Side-chain recognition between a nanobody and nuclear receptor 2C2-associated protein

The target is nuclear receptor 2C2-associated protein: MTSVIKDASSIRVSSVLNRDVKQFGKKYMFDDDVETCWNSDSGLPQYVILDFTEPVHVNELRIKFQGGFVGKDCQVQASNGESEFTHVTDFYPEDINSLQVFKVNDFPKGSTKVKILFAGSTDFFGRITIYKLDLLGGVS

The starting binder is a nanobody (VHH): QLQLVESGGGLVQAGGSMRLSCAASGSLIAYDGGWHRQAPGKQRELVAAIFGETIIYDDSVKGRFTISRDNTKNTVYLQMNSLKVEDTAVYYCARTVVTRSLHRYWGQGTQVTVSS

Co-folded model of the target and the binder:
């Protein structure tokens, strides 16, 4: 089981604080720097979407938030590229700073898109801060 | 570093009014502000928050409390009118700054006591 992040052809996020991609953009979830992070803007839902050129499977989600800006009522969703995203699993992060690990069961075969949906936030304005996001599995 | 200076609490009769202030000082600019309260034996709960043009109130205080901000003083205010005994609590200012990430800072708490 290895990270599939490196295999993504594109990664998109719902929003970036003040639209300042240079300081707060999505790349800071994947740069192995414990001090940098993606900061969303206000509003809900927030999300991260990963596209792949070949099918992947995901067994595990690892995510590190900033306490106070943590996703609530979260989902992993998947698509084969031709259909709408479908629900794969729910996960419920604690409002803490440490790395949290969530098992992903029954990941659909043939999936080329993965969406991490944050339906809520512990921030009342719907902001999410993520230092690290990782998906473990493999290319199918 | 951000320091929060809360003021304005104390004792007030039911039906009265009180204004709380939360000034942020230091080298960081606060992006939002809010007030939470904690009554004895209860969890800390949101009272009001302001971020840009967006304002949120707990249902129990709508129409009675007004949050506002003065960006030139880096200060948020909570105007509390028509106070009820049930409003008795320690009120905590919360402010958010951004450096590399969003960070929330809390004030020391201000006692508000509403007597019947």
């Amino acid at each position: 089981m290895t990270s599939v992040i490196k295999d993504a052809s594109s990664i998109r996020v719902s929003s970036v604080l003040n639209r300042d991609v240079k300081q707060f953009g999505k790349k800071y979830m994947f740069d192995d720097d414990v001090e940098t992070c993606w900061n969303s803007d206000s509003g809900l839902p927030q999300y991260v979407i990963l596209d792949f050129t070949e099918p992947v499977h995901v067994n595990e989600l690892r995510i590190k938030f900033q306490g106070g800006f943590v996703g609530k009522d979260c989902q992993v969703q998947a698509s084969n590229g031709e259909s709408e995203f479908t629900h794969v699993t729910d996960f419920y992060p604690e409002d803490i700073n440490s790395l949290q690990v969530f098992k992903v069961n029954d990941f659909p075969k043939g999936s080329t898109k993965v969406k991490i949906l944050f339906a809520g936030s512990t921030d009342f304005f719907g902001r999410i801060t993520i230092y690290k996001l990782d998906l473990l599995g493999g290319v199918s | 570093q951000l320091q929060l200076v809360e003021s304005g609490g104390g004792l007030v009769q039911a039906g009265g009014s009180m204004r709380l202030s939360c000034a942020a000082s230091g080298s960081l600019i606060a992006y939002d502000g809010g007030w939470h309260r904690q009554a004895p034996g209860k969890q800390r709960e949101l009272v009001a928050a302001i971020f840009g043009e967006t304002i949120i109130y707990d249902d129990s205080v709508k129409g009675r409390f007004t949050i506002s901000r003065d960006n030139t003083k880096n200060t948020v205010y909570l105007q509390m009118n028509s106070l009820k005994v049930e409003d008795t609590a320690v009120y905590y200012c919360a402010r958010t700054v951004v450096t590399r990430s969003l960070h929330r800072y809390w004030g020391q708490g201000t006692q508000v006591t509403v007597s019947s």

Residues are numbered sequentially along each chain, not by an antibody scheme. The site consists mostly of target loops. Target F124 and F125 meet the binder's framework and CDR2, while CDR3 lies against target L17, F24, E35, N39, F69 and Y131. Salt bridges join binder D32 to target R127 and binder R104 to target D123. All structures and changes in binding described here come from computation, not experiment. Each candidate is compared with the parent sequence, the best design up to that point.

1. The first mutation is L102S, in CDR3, and predicted binding worsens. The leucine rests against target L17, F69 and R127 and makes a backbone hydrogen bond to target N39. Serine keeps that bond and the F69 contact, and adds another hydrogen bond to N39, but no longer reaches L17 or R127. The extra polar contact apparently does not repay the lost nonpolar surface.

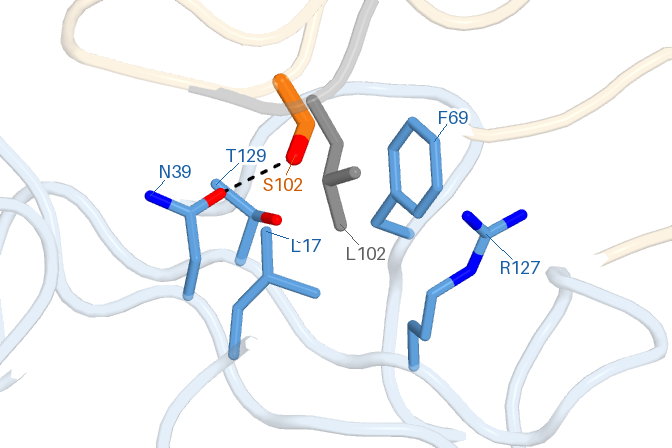
L102S is shown with the old side chain in gray, the new one in orange and target L17, N39, F69, R127 and T129 in blue. Throughout, dashed lines are the polar contacts of just the one model drawn; the text counts only contacts that most of the models share.

2. Relative to the parent sequence, A49Y in CDR2 is predicted to make a poorer binder. Alanine and tyrosine both lie against target F125, and the larger residue finds no new partner. The contacts do not explain the loss, although a ring may be hard to accommodate where a methyl group already reaches the target.

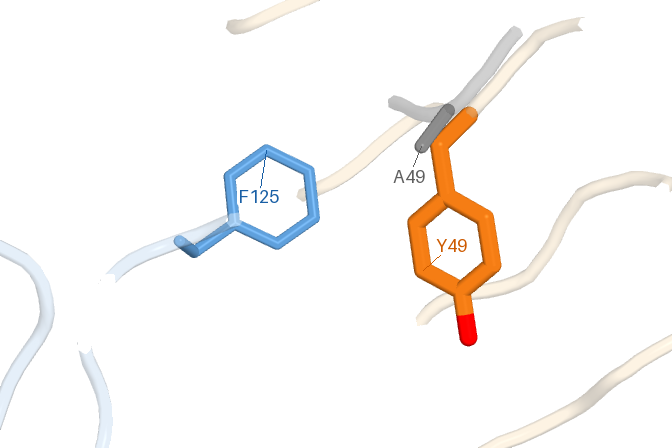
A49Y is shown beside target F125.

3. The candidate carrying T96Q in CDR3 falls far below the parent sequence in predicted binding. Threonine sits against target F69, whereas with glutamine the binder cannot be placed reliably on the target. A longer polar side chain may fit poorly beside that ring, but there are no trustworthy new contacts to confirm this.

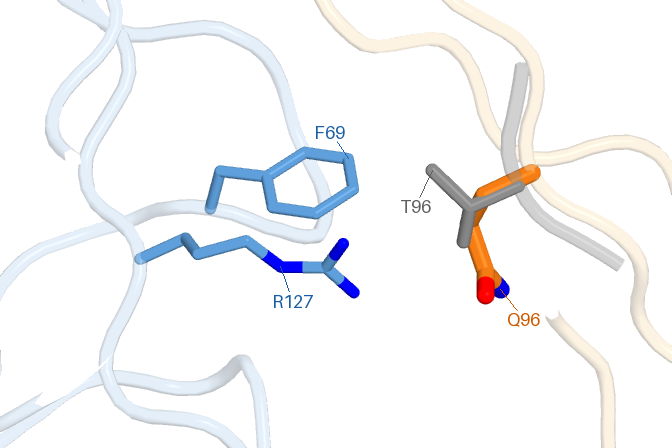
T96Q is shown with target F69 and R127.

4. Against the parent sequence, Y31D in CDR1 is expected to lose on binding. Tyrosine only grazes target N18, and aspartate has no lasting contact with the target. Elsewhere, binder H103 gains packing and a hydrogen bond with target Q66. These changes offer no clear cause, though the added negative charge may be unfavorable here.

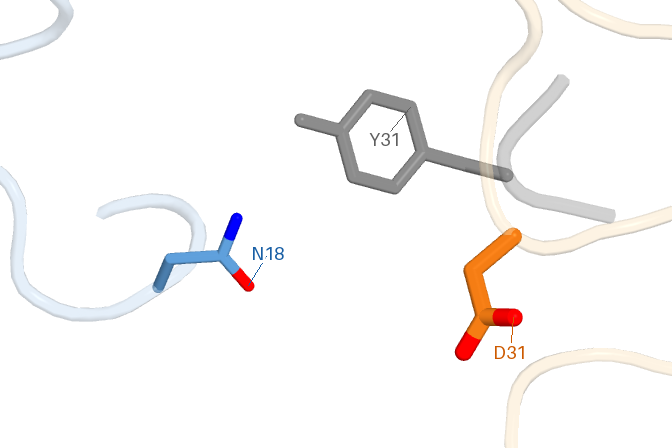
Y31D is shown beside target N18.

5. With L102I, computed binding worsens. Isoleucine retains target F69 and R127 but exchanges target L17 for T129. The backbone hydrogen bonds to target N39 disappear from both binder position 102 and binder R100. Since the two side chains are isomers, shape is the likely cause: branching nearer the backbone may shift the loop out of register with N39.

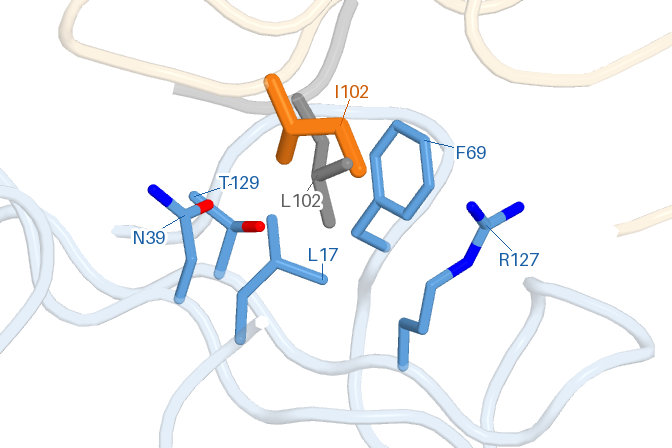
L102I is shown among target L17, N39, F69, R127 and T129.

6. S101A in CDR3 makes a better predicted binder than the parent sequence. Serine both touches target Y131 and forms a hydrogen bond with it, while alanine keeps only the packing. A hydroxyl group must shed water to enter an interface, and this hydrogen bond may not cover that cost. S101A is carried forward.

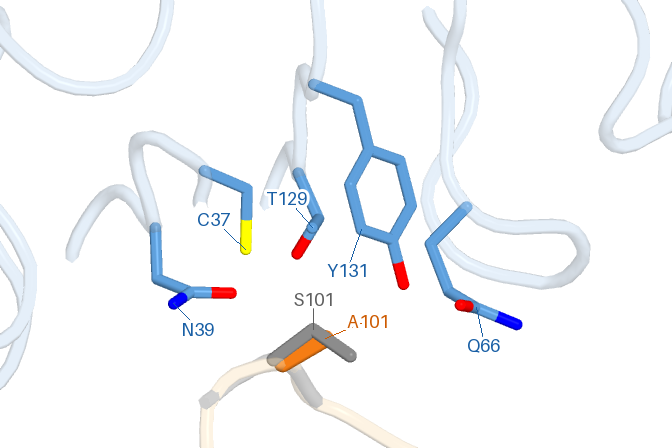
S101A is shown with target C37, N39, Q66, T129 and Y131.

7. The candidate carrying F51L in CDR2 outperforms the parent sequence in modelled binding. Phenylalanine contacts target S42 and F125, and leucine contacts F125 alone, while binder R100 regains its contact with target E35. An aromatic ring thus seems unnecessary here, and the smaller hydrophobic side chain may let the binder settle more comfortably. F51L joins S101A in the parent sequence.

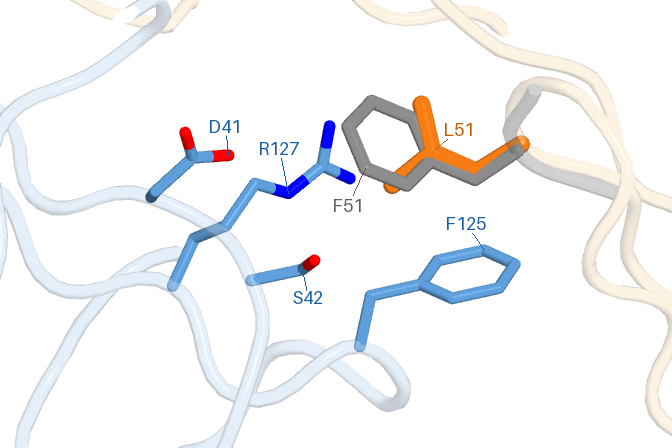
F51L is shown with target D41, S42, F125 and R127.

8. Against the parent sequence, H103W in CDR3 is predicted to lose heavily on binding. Histidine lies just within reach of target Q66, F69 and Y131, and the tryptophan candidate yields no dependable bound arrangement. The bulky indole may disturb the loop or its approach to the target. Sparse contact does not necessarily mean spare room.

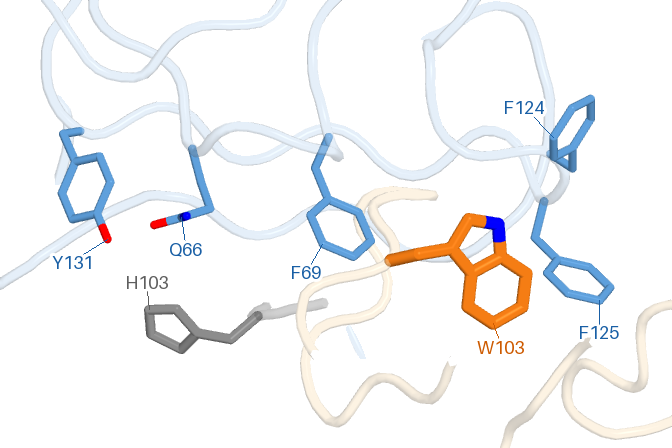
H103W is laid onto the parent sequence's pose, with target Q66, F69, F124, F125 and Y131.

9. The next mutation is A101G, and predicted binding holds. Alanine's packing against target Y131 gives way to faint contacts with target C37, N39, T129 and Y131. The methyl group appears dispensable, which suggests that S101A helps mainly by removing the hydroxyl. Alanine remains in the parent sequence.

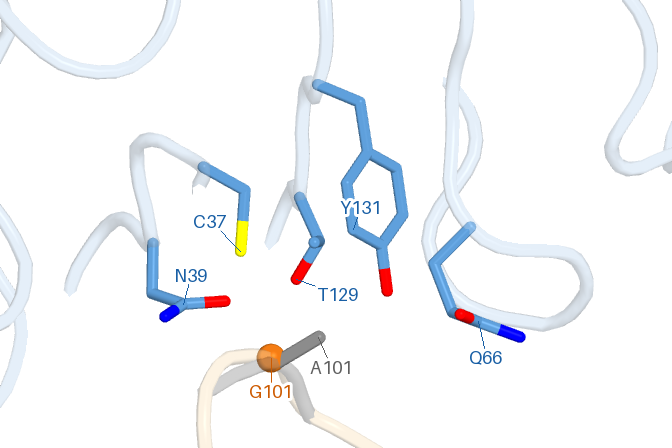
A101G is shown with target C37, N39, Q66, T129 and Y131.

10. Relative to the parent sequence, L102W gives a roughly equivalent binder in the prediction. Tryptophan preserves leucine's contacts with target L17, N39, F69 and R127, including the backbone hydrogen bond to N39. It adds a hydrogen bond to the backbone of target S40, and binder T96 comes against target R127. The cost of housing the larger ring may cancel these gains, and leucine is retained.

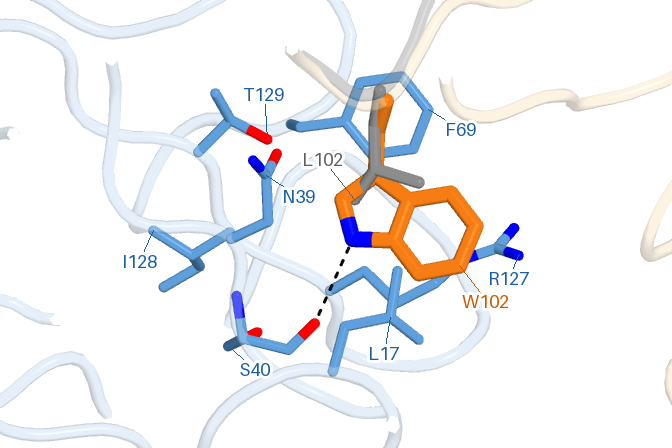
L102W is shown among target L17, N39, S40, F69 and R127.

11. The candidate carrying R100K in CDR3 approximately matches the parent sequence in computed binding. Lysine keeps arginine's packing with target E35 and its backbone hydrogen bond to target N39, and adds a salt bridge to E35. Ion pairs compete with hydration and often yield little net benefit, which may be the case here. Arginine stays.

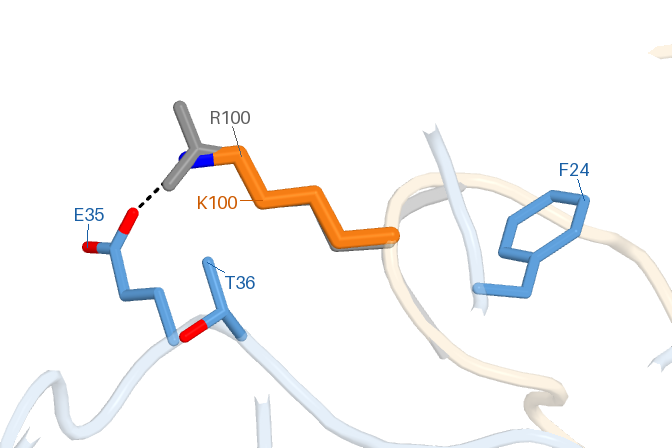
R100K is shown with target F24, E35 and T36.

12. Against the parent sequence, A101N is expected to lose on binding by a wide margin. Asparagine still touches target Y131 and gains hydrogen bonds to target Q66 and Y131. However, binder R100 loses its packing with target E35, and binder L102 its packing with target N39. The larger polar group seems to find its partners at the expense of both neighbors, consistent with alanine and glycine suiting this position best.

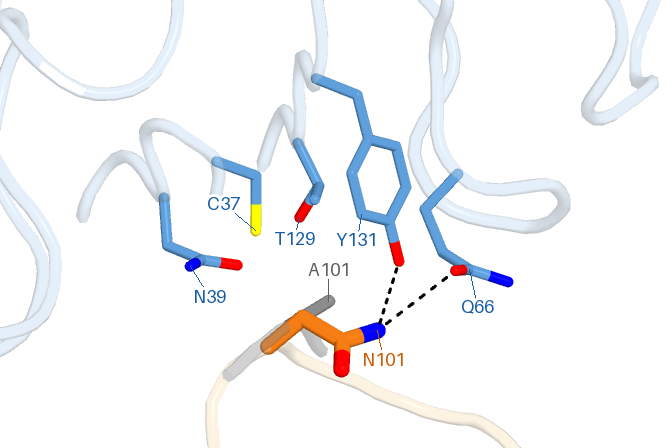
A101N is shown with target C37, N39, Q66, T129 and Y131.

13. With Y31I, predicted binding improves. In the current parent sequence, tyrosine lies against target L17 and forms a hydrogen bond with target N18. Isoleucine gives up both and merely brushes target R127, so direct contacts do not account for the gain. Given the earlier loss with aspartate, a compact hydrophobic residue may better support the binder's own loops. Y31I is carried forward.

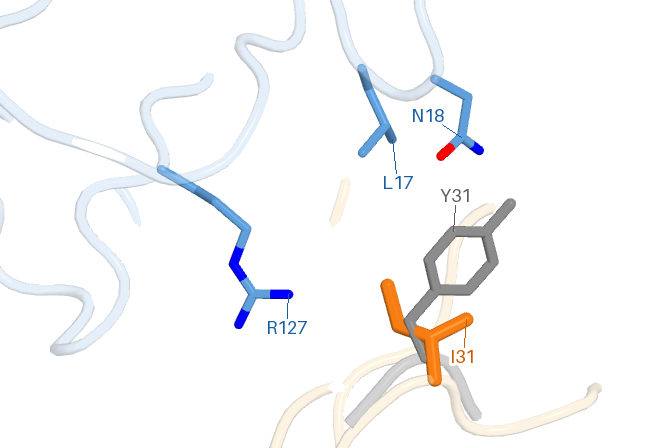
Y31I is shown with target L17, N18 and R127.

14. Relative to the parent sequence, D32F in CDR1 is predicted to make a far poorer binder. Aspartate forms a salt bridge with target R127, despite lying near the like charge of target D123. Phenylalanine removes both interactions and leans on target F125, while binder L102 loses its packing with target N39. The ion pair is probably worth more than the new aromatic contact, and it may also help to seat CDR3.

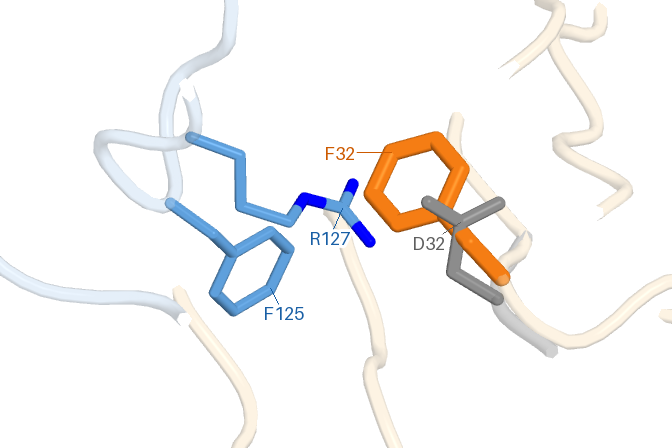
D32F is shown with target F125 and R127.

15. The candidate carrying R100G stands about level with the parent sequence in modelled binding. Glycine loses the contact with target E35 but keeps the backbone hydrogen bond to target N39, and binder A101 gains packing against target Y131. Together with the lysine result, this suggests that position 100 acts mainly through its backbone. The parent sequence is unchanged.

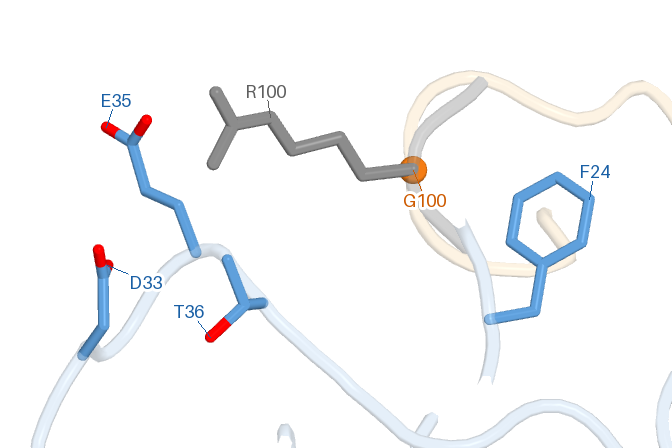
R100G is shown with target F24, D33, E35 and T36.

16. Against a parent sequence that now includes Y31I, L102W is predicted to lose on binding. Tryptophan again keeps leucine's contacts with target L17, N39, F69 and R127 and adds a hydrogen bond to the backbone of target S40. Binder R104 also gains one to the backbone of target G68. The contacts do not explain why the earlier tie becomes a loss, though tolerance for the ring may depend on the residue at binder position 31.

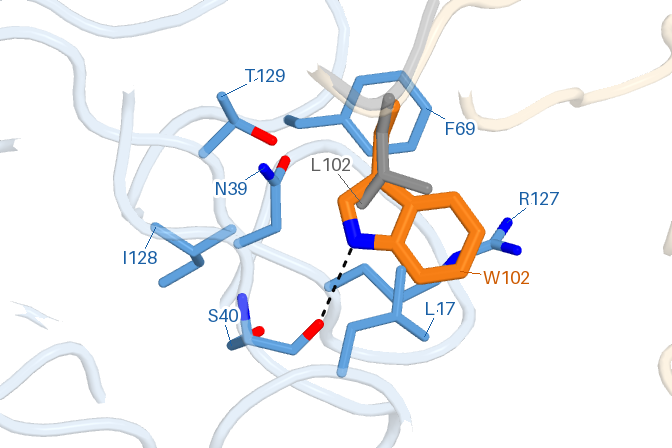
L102W is shown with target L17, N39, S40, F69 and R127.

17. With T99A in CDR3, computed binding holds. Threonine and alanine each make only glancing contact with target F24, so this side chain probably contributes little. Binder R104 gains a hydrogen bond to the backbone of target G68, without evident benefit. The mutation is not carried forward.

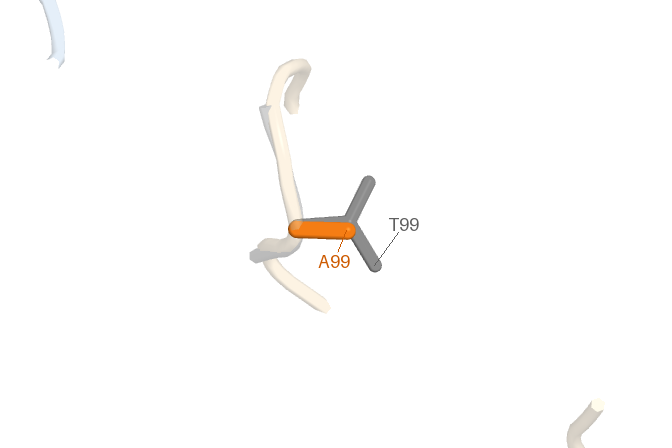
T99A is shown with no target residue near enough to be drawn.

The best design is Y31I+F51L+S101A, which has a confidently modelled interface and is predicted to bind far better than the starting binder: QLQLVESGGGLVQAGGSMRLSCAASGSLIAIDGGWHRQAPGKQRELVAAILGETIIYDDSVKGRFTISRDNTKNTVYLQMNSLKVEDTAVYYCARTVVTRALHRYWGQGTQVTVSS

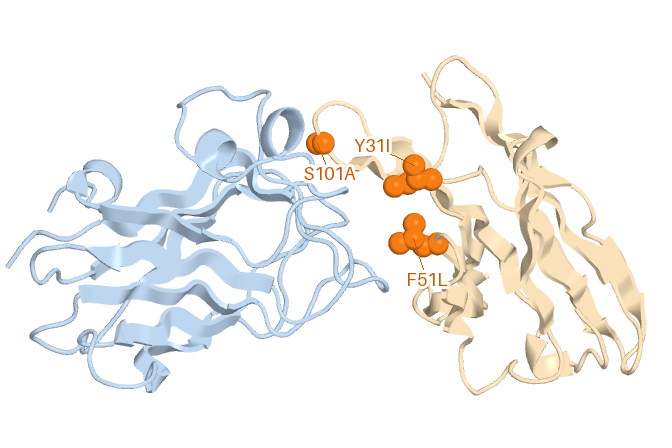
The whole final complex is shown with the target in pale blue, the binder in pale orange and the side chains of Y31I+F51L+S101A as orange spheres.

For this target, the predictions favor a binder that combines a close-fitting CDR3, a salt bridge to target R127 and a modestly sized nonpolar surface against target F124 and F125. In CDR3, leucine is the most dependable residue tried at binder position 102, spanning target L17, F69 and R127 while the backbone at 100 and 102 bonds to target N39. Threonine is favored over glutamine at binder position 96, beside target F69, and aspartate over phenylalanine at 32, opposite target R127. Binder H36, L46, T54 and I56 cover the two adjacent target phenylalanines, and binder R104 pairs with target D123, but no candidate tests these residues.

Around this core, the predictions favor small or aliphatic binder residues: alanine at 49, leucine at 51, isoleucine at 31, and alanine or glycine at 101. Positions 99 and 100 tolerate the replacements tried. The changes to avoid are large rings at 49 and 103, aspartate at 31, polar side chains at 101, and serine, isoleucine or, alongside I31, tryptophan at 102. An added hydrogen bond or salt bridge is no assurance of better predicted binding at this site, where fit appears to matter more.